Substitutions in an antibody Fv against a DUF4145 protein

The target is a DUF4145 domain-containing protein from unclassified Candidatus Peregrinibacteria: MRKRILLHWEHVDLLKDPVRKVLEADKVLDQALAARGYKGSLGEKLQKAGPRFSDLDAVWRAHKLRNRIAHEPGADISASQSAAAVAAFHRAVSDLL

The starting Fv, numbered sequentially along each chain, is: VH: QVQLQQSGAELVRPGTSVKISCKASGYTSTSYGIGWVKQRPGHGLEWIGDIYFSDGETNYNEKFKGKATLTADTSSSTAYMQLSSLTSEDSAVYFCATGQPNPKYWGQGTTLTVSS VL: DIQMTQSSSSFSVSLGDRTTITCKASEDIEGELAWFQQKPGNAPRLLISGASTLQTGVPSRFSGSGSGKDYTLSITSLQTEDVATYYCQQSFGELYTFGGGTKLEIK

The two are predicted to dock like this:
């Protein structure tokens, strides 16, 4: 479980495309939440898992950026927006391990 | 416990500016954001925008760009909204609110009256 | 910009009855929807988040449901203190938007 999540995160680190990094980091967080037994969409899992996170507001900011990417064709984000969201997801994954 | 305290009611003339404050207490970190909401009779609730204490980043509703300016002072845990070039359309109750995923904590509201 | 539509602006409902308030989003918001109650002179009160999660201190006669674009708030056994305006709000986007509100009145 822990090993699969950490290996998946290594893949996130190898991605160069800002959009793909955010989407893949989101999938790792969803995996980590599912491993903790949370059910539903990522948003539903985040809501229930809120007390576990060291920086809840940062996780929700990252989740909203992911939502924009998922629902806006051709969404363009800066490298710095991507890096901030990925860092927030990484911390959230670490809080669950 | 998170609490938001807003500055008092304002009576101002058209063409002027006003600055409304929202002081937060009960938070243990500075990573949170403060949102602002306008309410006029017959118009419901309108989200103006938000600002995060951690980095000062803002998101504005396009309708309020040029009208509202959001700032924050982390040292005093106070967010501000300045409304410029006031008209009668700006007469409303303004709320600040905070919380994730949805604004759970609300200020008491600040009534702004723009009158000639 | 995600538009939220509440099709009814007001209802007149009898005490003790069940009522439902609907809300439609202009795009799929994946259940990231809240319901607020507001009484005159007060700030809005968060009732439900995540489409169906009842907030602490909110009576169990309130419930929420829905997915995709279509969401519903139910109030069973309507009480006098439930006379208020009810707003839906999406938290899926970076900018929140509200529905136009639905006012409940007692007939």
């Amino acid at each position: 479980m822990r090993k699969r999540i950490l290996l998946h995160w290594e893949h996130v680190d190898l991605l160069k495309d800002p959009v793909r990094k955010v989407l893949e980091a989101d999938k790792v967080l969803d995996q980590a939440l599912a491993a903790r037994g949370y059910k539903g969409s990522l948003g539903e899992k985040l809501q229930k898992a809120g007390p576990r996170f060291s920086d809840l507001d940062a996780v929700w900011r990252a989740h909203k950026l992911r939502n924009r990417i998922a629902h806006e064709p051709g969404a363009d984000i800066s490298a710095s927006q991507s890096a901030a969201a990925v860092a927030a997801f990484h911390r959230a994954v670490s809080d669950l391990l | 416990q998170v609490q938001l305290q807003q500055s008092g009611a304002e009576l101002v003339r058209p063409g002027t500016s006003v600055k409304i404050s929202c002081k937060a207490s009960g938070y243990t970190s500075t990573s949170y954001g403060i949102g602002w909401v306008k309410q006029r009779p017959g118009h419901g609730l309108e989200w103006i925008g938000d600002i995060y204490f951690s980095d000062g980043e803002t998101n504005y509703n396009e309708k309020f760009k040029g009208k509202a300016t959001l700032t924050a002072d982390t040292s005093s845990s106070t967010a501000y909204m300045q409304l410029s070039s006031l008209t009668s359309e700006d007469s409303a109750v303004y709320f600040c609110a905070t919380g994730q995923p949805n604004p759970k904590y609300w200020g008491q509201g600040t009534t702004l009256t723009v009158s000639s | 910009d995600i538009q939220m539509t509440q099709s009814s602006s007001s209802f007149s409902v009898s005490l003790g009855d069940r009522t439902t308030i609907t809300c439609k989003a202009s795009e799929d918001i994946e259940g990231e929807l809240a319901w607020f109650q507001q009484k005159p002179g007060n700030a809005p009160r968060l009732l439900i988040s995540g489409a169906s999660t009842l907030q602490t201190g909110v009576p169990s006669r309130f419930s929420g449901s829905g997915s995709g674009k279509d969401y519903t708030l139910s109030i069973t056994s309507l009480q006098t203190e439930d006379v208020a305006t009810y707003y839906c709000q999406q938290s899926f986007g970076e900018l929140y938007t509200f529905g136009g509100g639905t006012k409940l009145e007692i007939k």

All structures here are computer models, and every effect on binding is predicted from them rather than measured.

The light-chain E32Y/F92N mutant is predicted to bind far more weakly than the starting design. Originally, E32 hydrogen-bonds to target H63 and N67, while F92 lies against target N67 and H71 and makes a backbone hydrogen bond to N67. The mutant cannot be placed reliably on the target, so its contacts are unknown, and it is set aside.

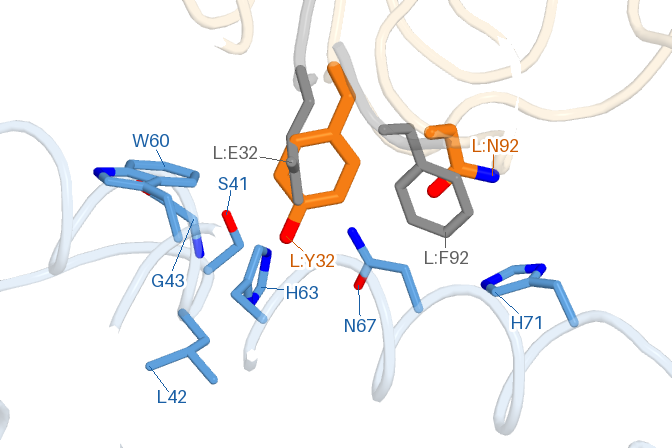
Light-chain E32Y/F92N laid onto the earlier pose near target H63, N67 and H71, with old side chains gray, new ones orange and target residues blue. Each close-up shows one of several predicted models, with close polar atoms joined by dashes; the text goes by what most predictions agree on, which may be fewer bonds.

In the heavy-chain Y32N/Y52L mutant, the modelled hold on the target is weaker. Position 32 goes from grazing target D57 to making a backbone hydrogen bond with it, and L52 keeps the tyrosine's contact with target R61 while also reaching D57. However, hydrogen bonds from heavy-chain S31 to target D55 and from heavy-chain Q100 to target K64 disappear, which may outweigh the gains.

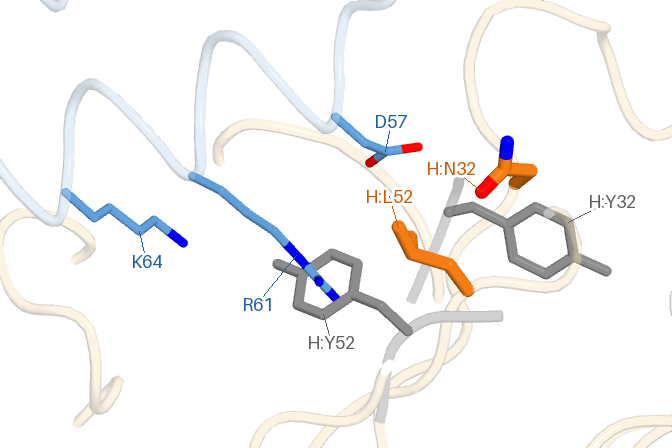
Heavy-chain Y32N/Y52L with target D57, R61 and K64.

In the light-chain F92Y/Y96D mutant, predicted recognition about equals that of the starting design, which is retained. Y92 reproduces the phenylalanine's contacts. D96 replaces a hydrogen bond and packing against target K64 with a salt bridge, while that lysine loses its bond to heavy-chain Q100 and gains backbone bonds to the light chain. These exchanges appear to cancel.

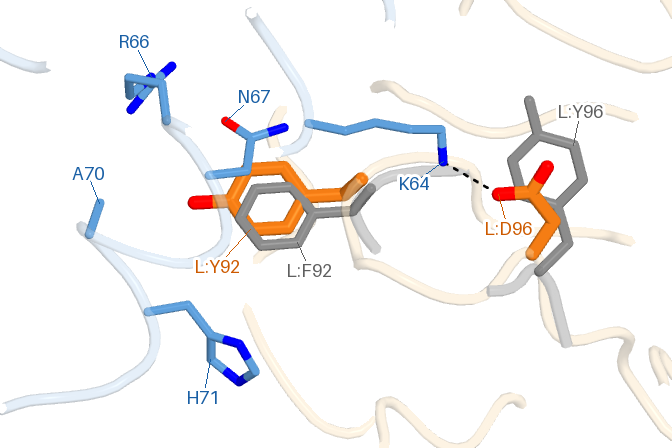
Light-chain F92Y/Y96D with target K64, N67 and H71.

Introduce light-chain S91Y/F92S and the result is a steep decline in computed binding. Position 91, formerly just brushing target K64, now rests against target W60. S92 keeps the backbone bond to target N67 but loses the packing against N67 and H71, suggesting that the ring supplies something the backbone cannot.

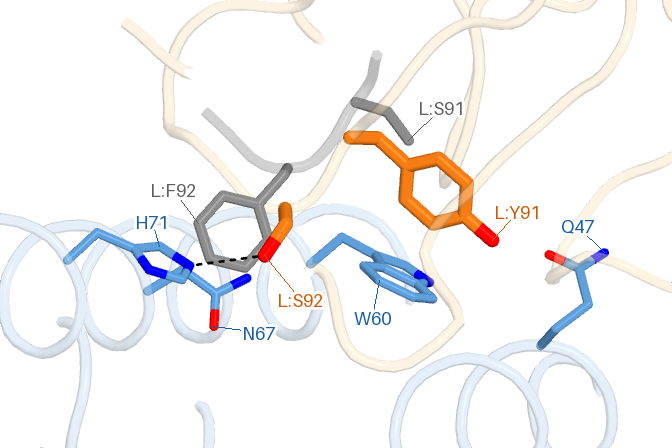
Light-chain S91Y/F92S with target W60, N67 and H71.

With heavy-chain Y32Q and light-chain F92V included, the binder is expected to fall far short of the starting design. Q32, like the tyrosine, hardly meets target D57, and V92 packs against target H71 but no longer against N67. The Fv also shifts, losing heavy-chain hydrogen bonds to target D55 and K64, so the damage may extend across the interface.

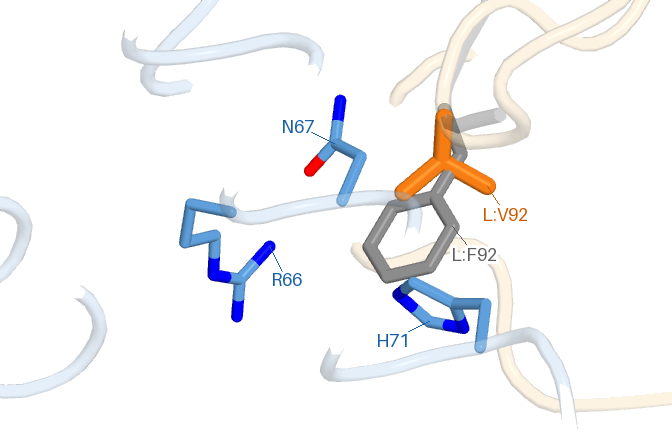
Light-chain F92V near target R66, N67 and H71, with the old binder laid onto the new pose.

Incorporating heavy-chain Y32F/P101L sharply reduces predicted affinity. In the starting design, Y32 is marginal to the interface, whereas P101 sits against target Q47 and W60. No dependable pose emerges for the mutant. Proline restricts the backbone, so its removal may unsettle CDR-H3.

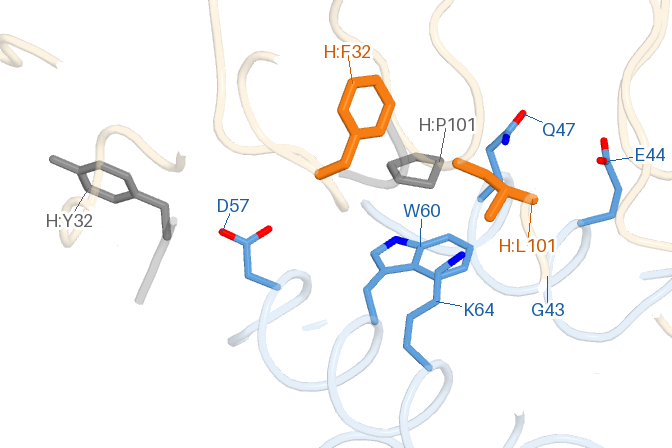
Heavy-chain Y32F/P101L with target Q47, D57 and W60.

The mutant combining heavy-chain P101T with light-chain E32P is predicted to bind far more weakly than the starting design. It removes both the proline beside target W60 and the carboxylate that bonds to target H63 and N67. Either loss could matter, and the new pose is too uncertain to interpret.

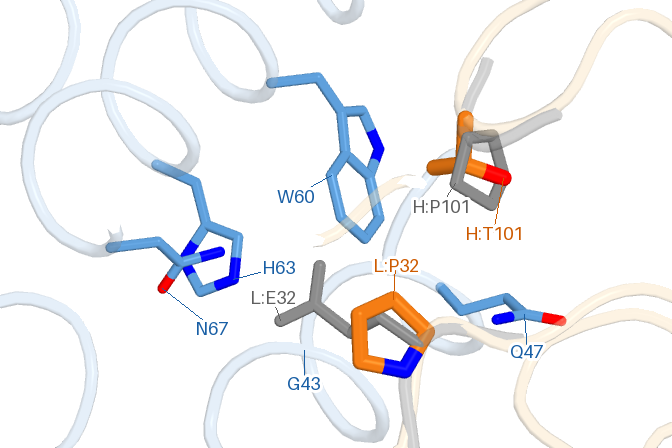
Heavy-chain P101T and light-chain E32P laid onto the earlier pose near target W60, H63 and N67.

In the mutant with heavy-chain Q100R and light-chain F92Y, the computed hold is much weaker. R100 stays against target W60 and forms a salt bridge with target D57, but lacks the glutamine's hydrogen bond to target K64, which also loses its bond to light-chain Y96. Y92 keeps target N67 but slips off H71. Since F92Y is tolerated alongside Y96D, the arginine is the likelier cause, perhaps because it brings positive charge near the lysine.

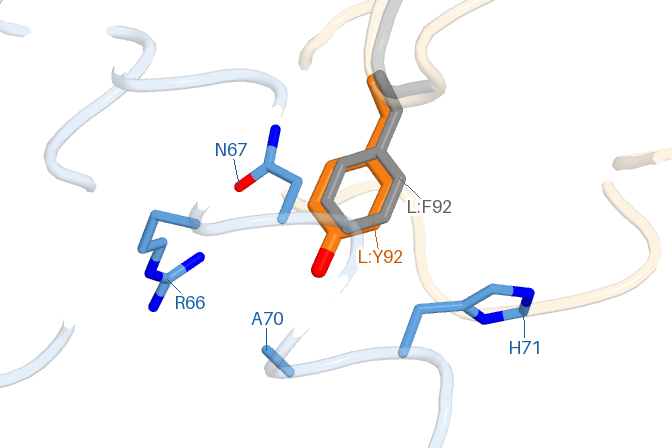
Light-chain F92Y with target R66, N67 and H71.

In the heavy-chain Y32H/P101T mutant, predicted recognition is far poorer than in the starting design. The model cannot settle what replaces the tyrosine's faint contact with target D57 or the proline's packing against target Q47 and W60. That P101T fares badly with different partners points toward the proline's importance, without isolating it.

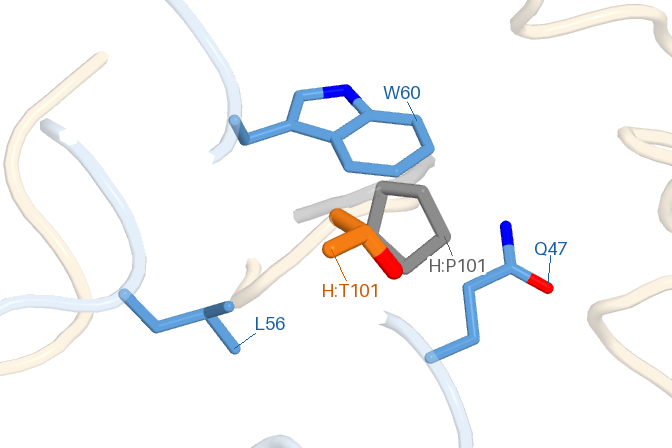
Heavy-chain P101T with target Q47, L56 and W60.

Introduce heavy-chain S31I/D55L and computed binding drops steeply. Heavy-chain S31 normally hydrogen-bonds to target D55, and heavy-chain D55 pairs with target R61. Hydrocarbon side chains can make neither interaction, a plausible explanation, although the mutant has no trustworthy pose to confirm it.

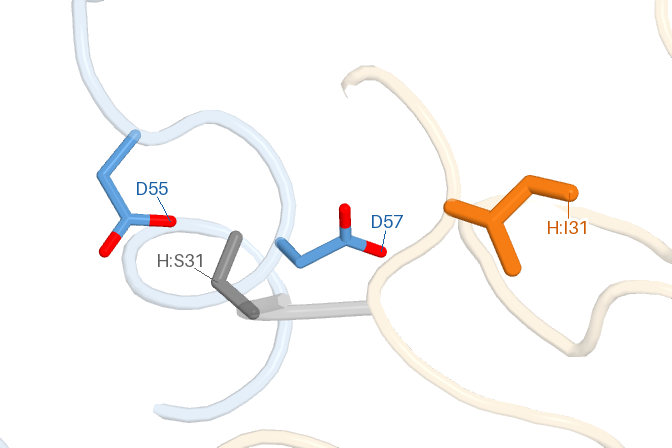
Heavy-chain S31I laid onto the earlier pose near target D55 and D57.

With light-chain E32Q/F92N included, the binder is expected to underperform the starting design. Q32 leaves target H63 and N67 for target G43 and Q47, and N92 retains only the backbone bond to N67. Light-chain E94 also comes close to target E72, where like charges may repel.

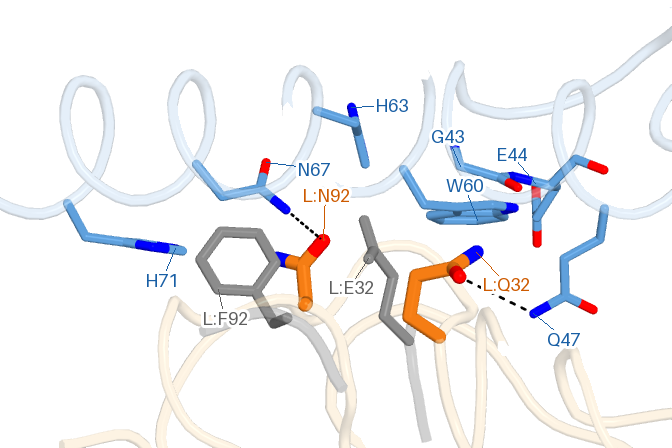
Light-chain E32Q/F92N with target G43, Q47, H63, N67 and H71.

Incorporating heavy-chain Y52I with light-chain Y96D reduces predicted affinity. D96 again trades the tyrosine's contacts for a salt bridge to target K64. I52 still touches target R61, but the bridge between that arginine and heavy-chain D55 is lost. Both mutants with an aliphatic residue at 52 fare worse, so a flat ring may suit the arginine better.

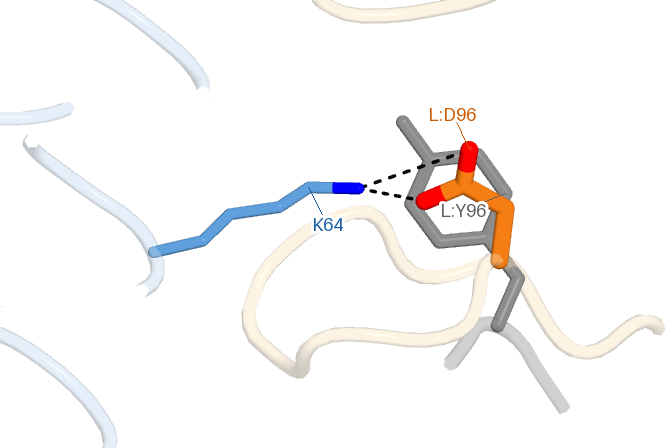
Light-chain Y96D with target K64.

The mutant combining heavy-chain D55W with light-chain T53K is predicted to bind far more weakly than the starting design. W55 gives up the salt bridge to target R61 and finds no lasting contact, while position 53 only skims target Q47 before and after. The missing charge pair is the likelier explanation.

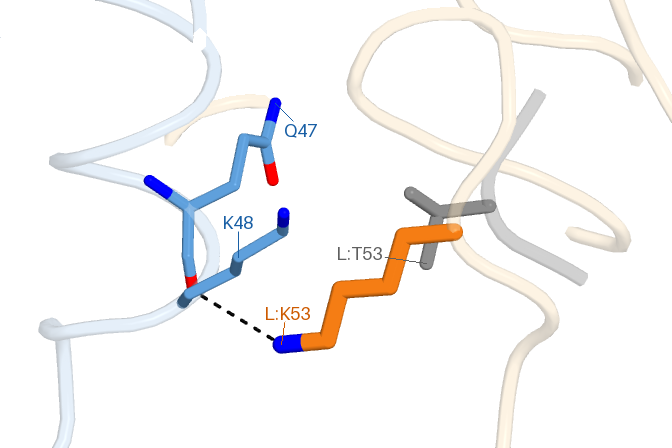
Light-chain T53K with target Q47 and K48.

In the light-chain E30S/E32M mutant, the modelled hold is much weaker. E30 originally forms a salt bridge with target R66 and a hydrogen bond with H71, while E32 bonds to target H63 and N67. The mutant's placement is uncertain, but removing both acids probably leaves CDR-L1 poorly matched to this polar, basic patch.

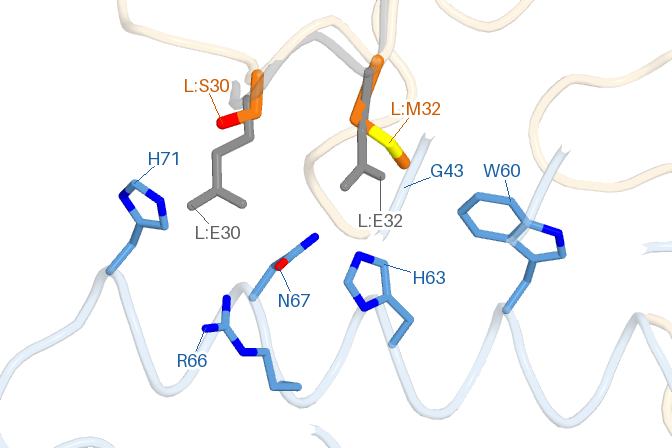
Light-chain E30S/E32M with target H63, R66, N67 and H71.

In the light-chain F92Y/G93S mutant, predicted recognition improves over the starting design. Y92 keeps the backbone bond and packing at target N67, though not the packing at H71, and S93, like the glycine, scarcely reaches target K64. Heavy-chain P101 gains a backbone hydrogen bond to that lysine, so the benefit may be indirect. Both substitutions are carried forward in the best design so far.

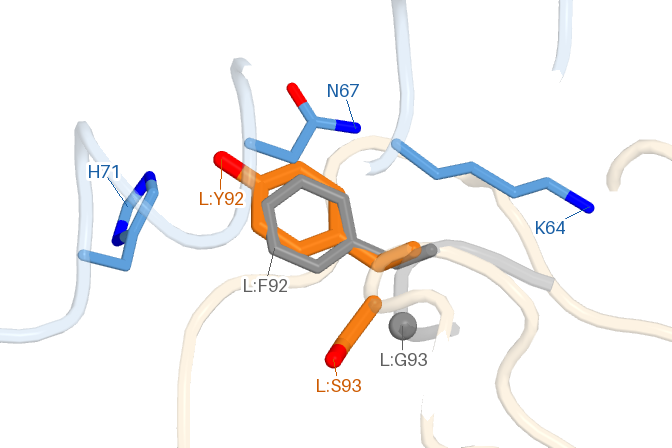
Light-chain F92Y/G93S with target K64, N67 and H71.

Introduce heavy-chain E57D/P101M into that design and computed binding declines sharply. D57 turns a glancing contact with target R61 into a salt bridge, and M101 spreads over target L46, Q47 and W60. Yet target K64 loses its bonds to heavy-chain positions 100 and 101, and Q100 comes off target W60. The added contacts apparently displace more valuable ones, and neither substitution is kept.

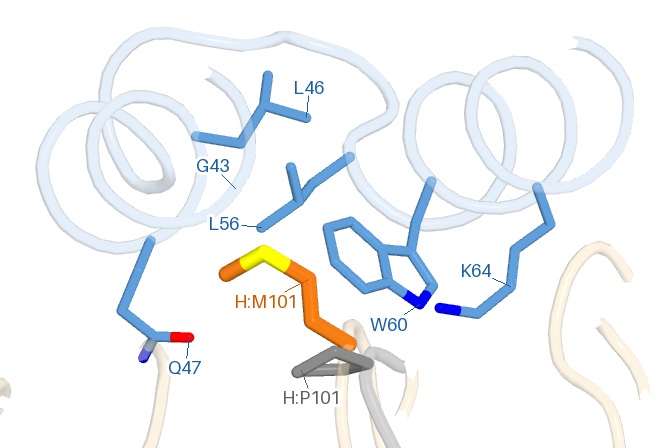
Heavy-chain P101M with target L46, Q47, W60 and K64.

With light-chain S91A/Y96E included, the binder is expected to outbind the best design so far. Position 91 remains at the fringe of target K64, while E96 exchanges the tyrosine's hydrogen bond and packing for a salt bridge to it. Light-chain E94 gains contact with target L65. Unlike the Y96D mutants, this one preserves the bond from heavy-chain Q100 to K64, perhaps thanks to glutamate's longer reach, though the accompanying substitutions differ too. Both changes are kept.

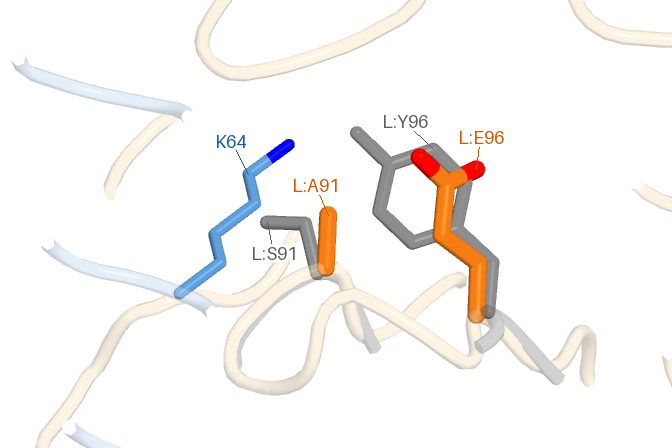
Light-chain S91A/Y96E with target K64.

Incorporating heavy-chain Y32I/E57G raises predicted affinity over the best design so far, and both substitutions are retained. I32 loses even the tyrosine's faint contact with target D57, and position 57 still only grazes target R61. Heavy-chain S31 newly packs against target A58, but the contacts otherwise leave the gain unexplained.

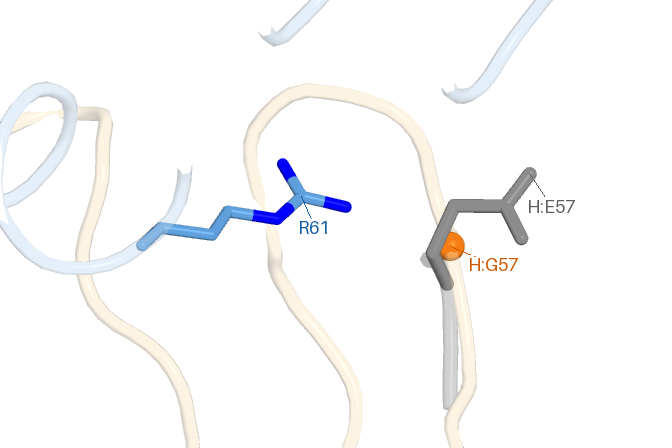
Heavy-chain E57G with target R61.

The best design overall carries heavy-chain Y32I/E57G and light-chain S91A/F92Y/G93S/Y96E. Its interface is modelled with confidence, and it is predicted to bind far better than the start: VH: QVQLQQSGAELVRPGTSVKISCKASGYTSTSIGIGWVKQRPGHGLEWIGDIYFSDGGTNYNEKFKGKATLTADTSSSTAYMQLSSLTSEDSAVYFCATGQPNPKYWGQGTTLTVSS VL: DIQMTQSSSSFSVSLGDRTTITCKASEDIEGELAWFQQKPGNAPRLLISGASTLQTGVPSRFSGSGSGKDYTLSITSLQTEDVATYYCQQAYSELETFGGGTKLEIK

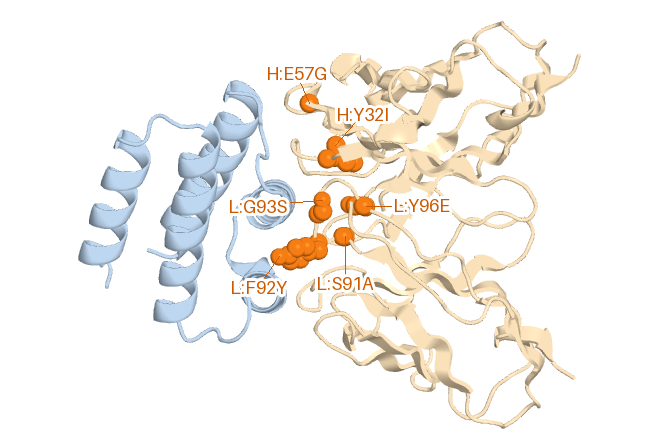
The whole final complex, with the target pale blue, the binder pale orange and side chains that differ from the start as orange spheres.

The predictions favor a binder that meets this target's basic residues with acids: heavy-chain D55 for target R61, light-chain E96 for target K64 and light-chain E94 for target R68, with light-chain E32 hydrogen-bonding to target H63. They favor heavy-chain Q100 and P101, which lie against target W60 and bond to K64, and a small polar heavy-chain S31 beside target D55. Aromatic rings appear best at heavy-chain 52, against target R61, and at light-chain 92, against target N67 and H71.

The models argue against replacing the CDR-H3 proline, placing arginine at heavy-chain 100, removing the ring at light-chain 92, or neutralizing heavy-chain D55 or light-chain E32. The predicted gains come from mutants that keep this core and include changes at its lightly contacting edges. Because substitutions come in pairs, each single-position preference remains an inference.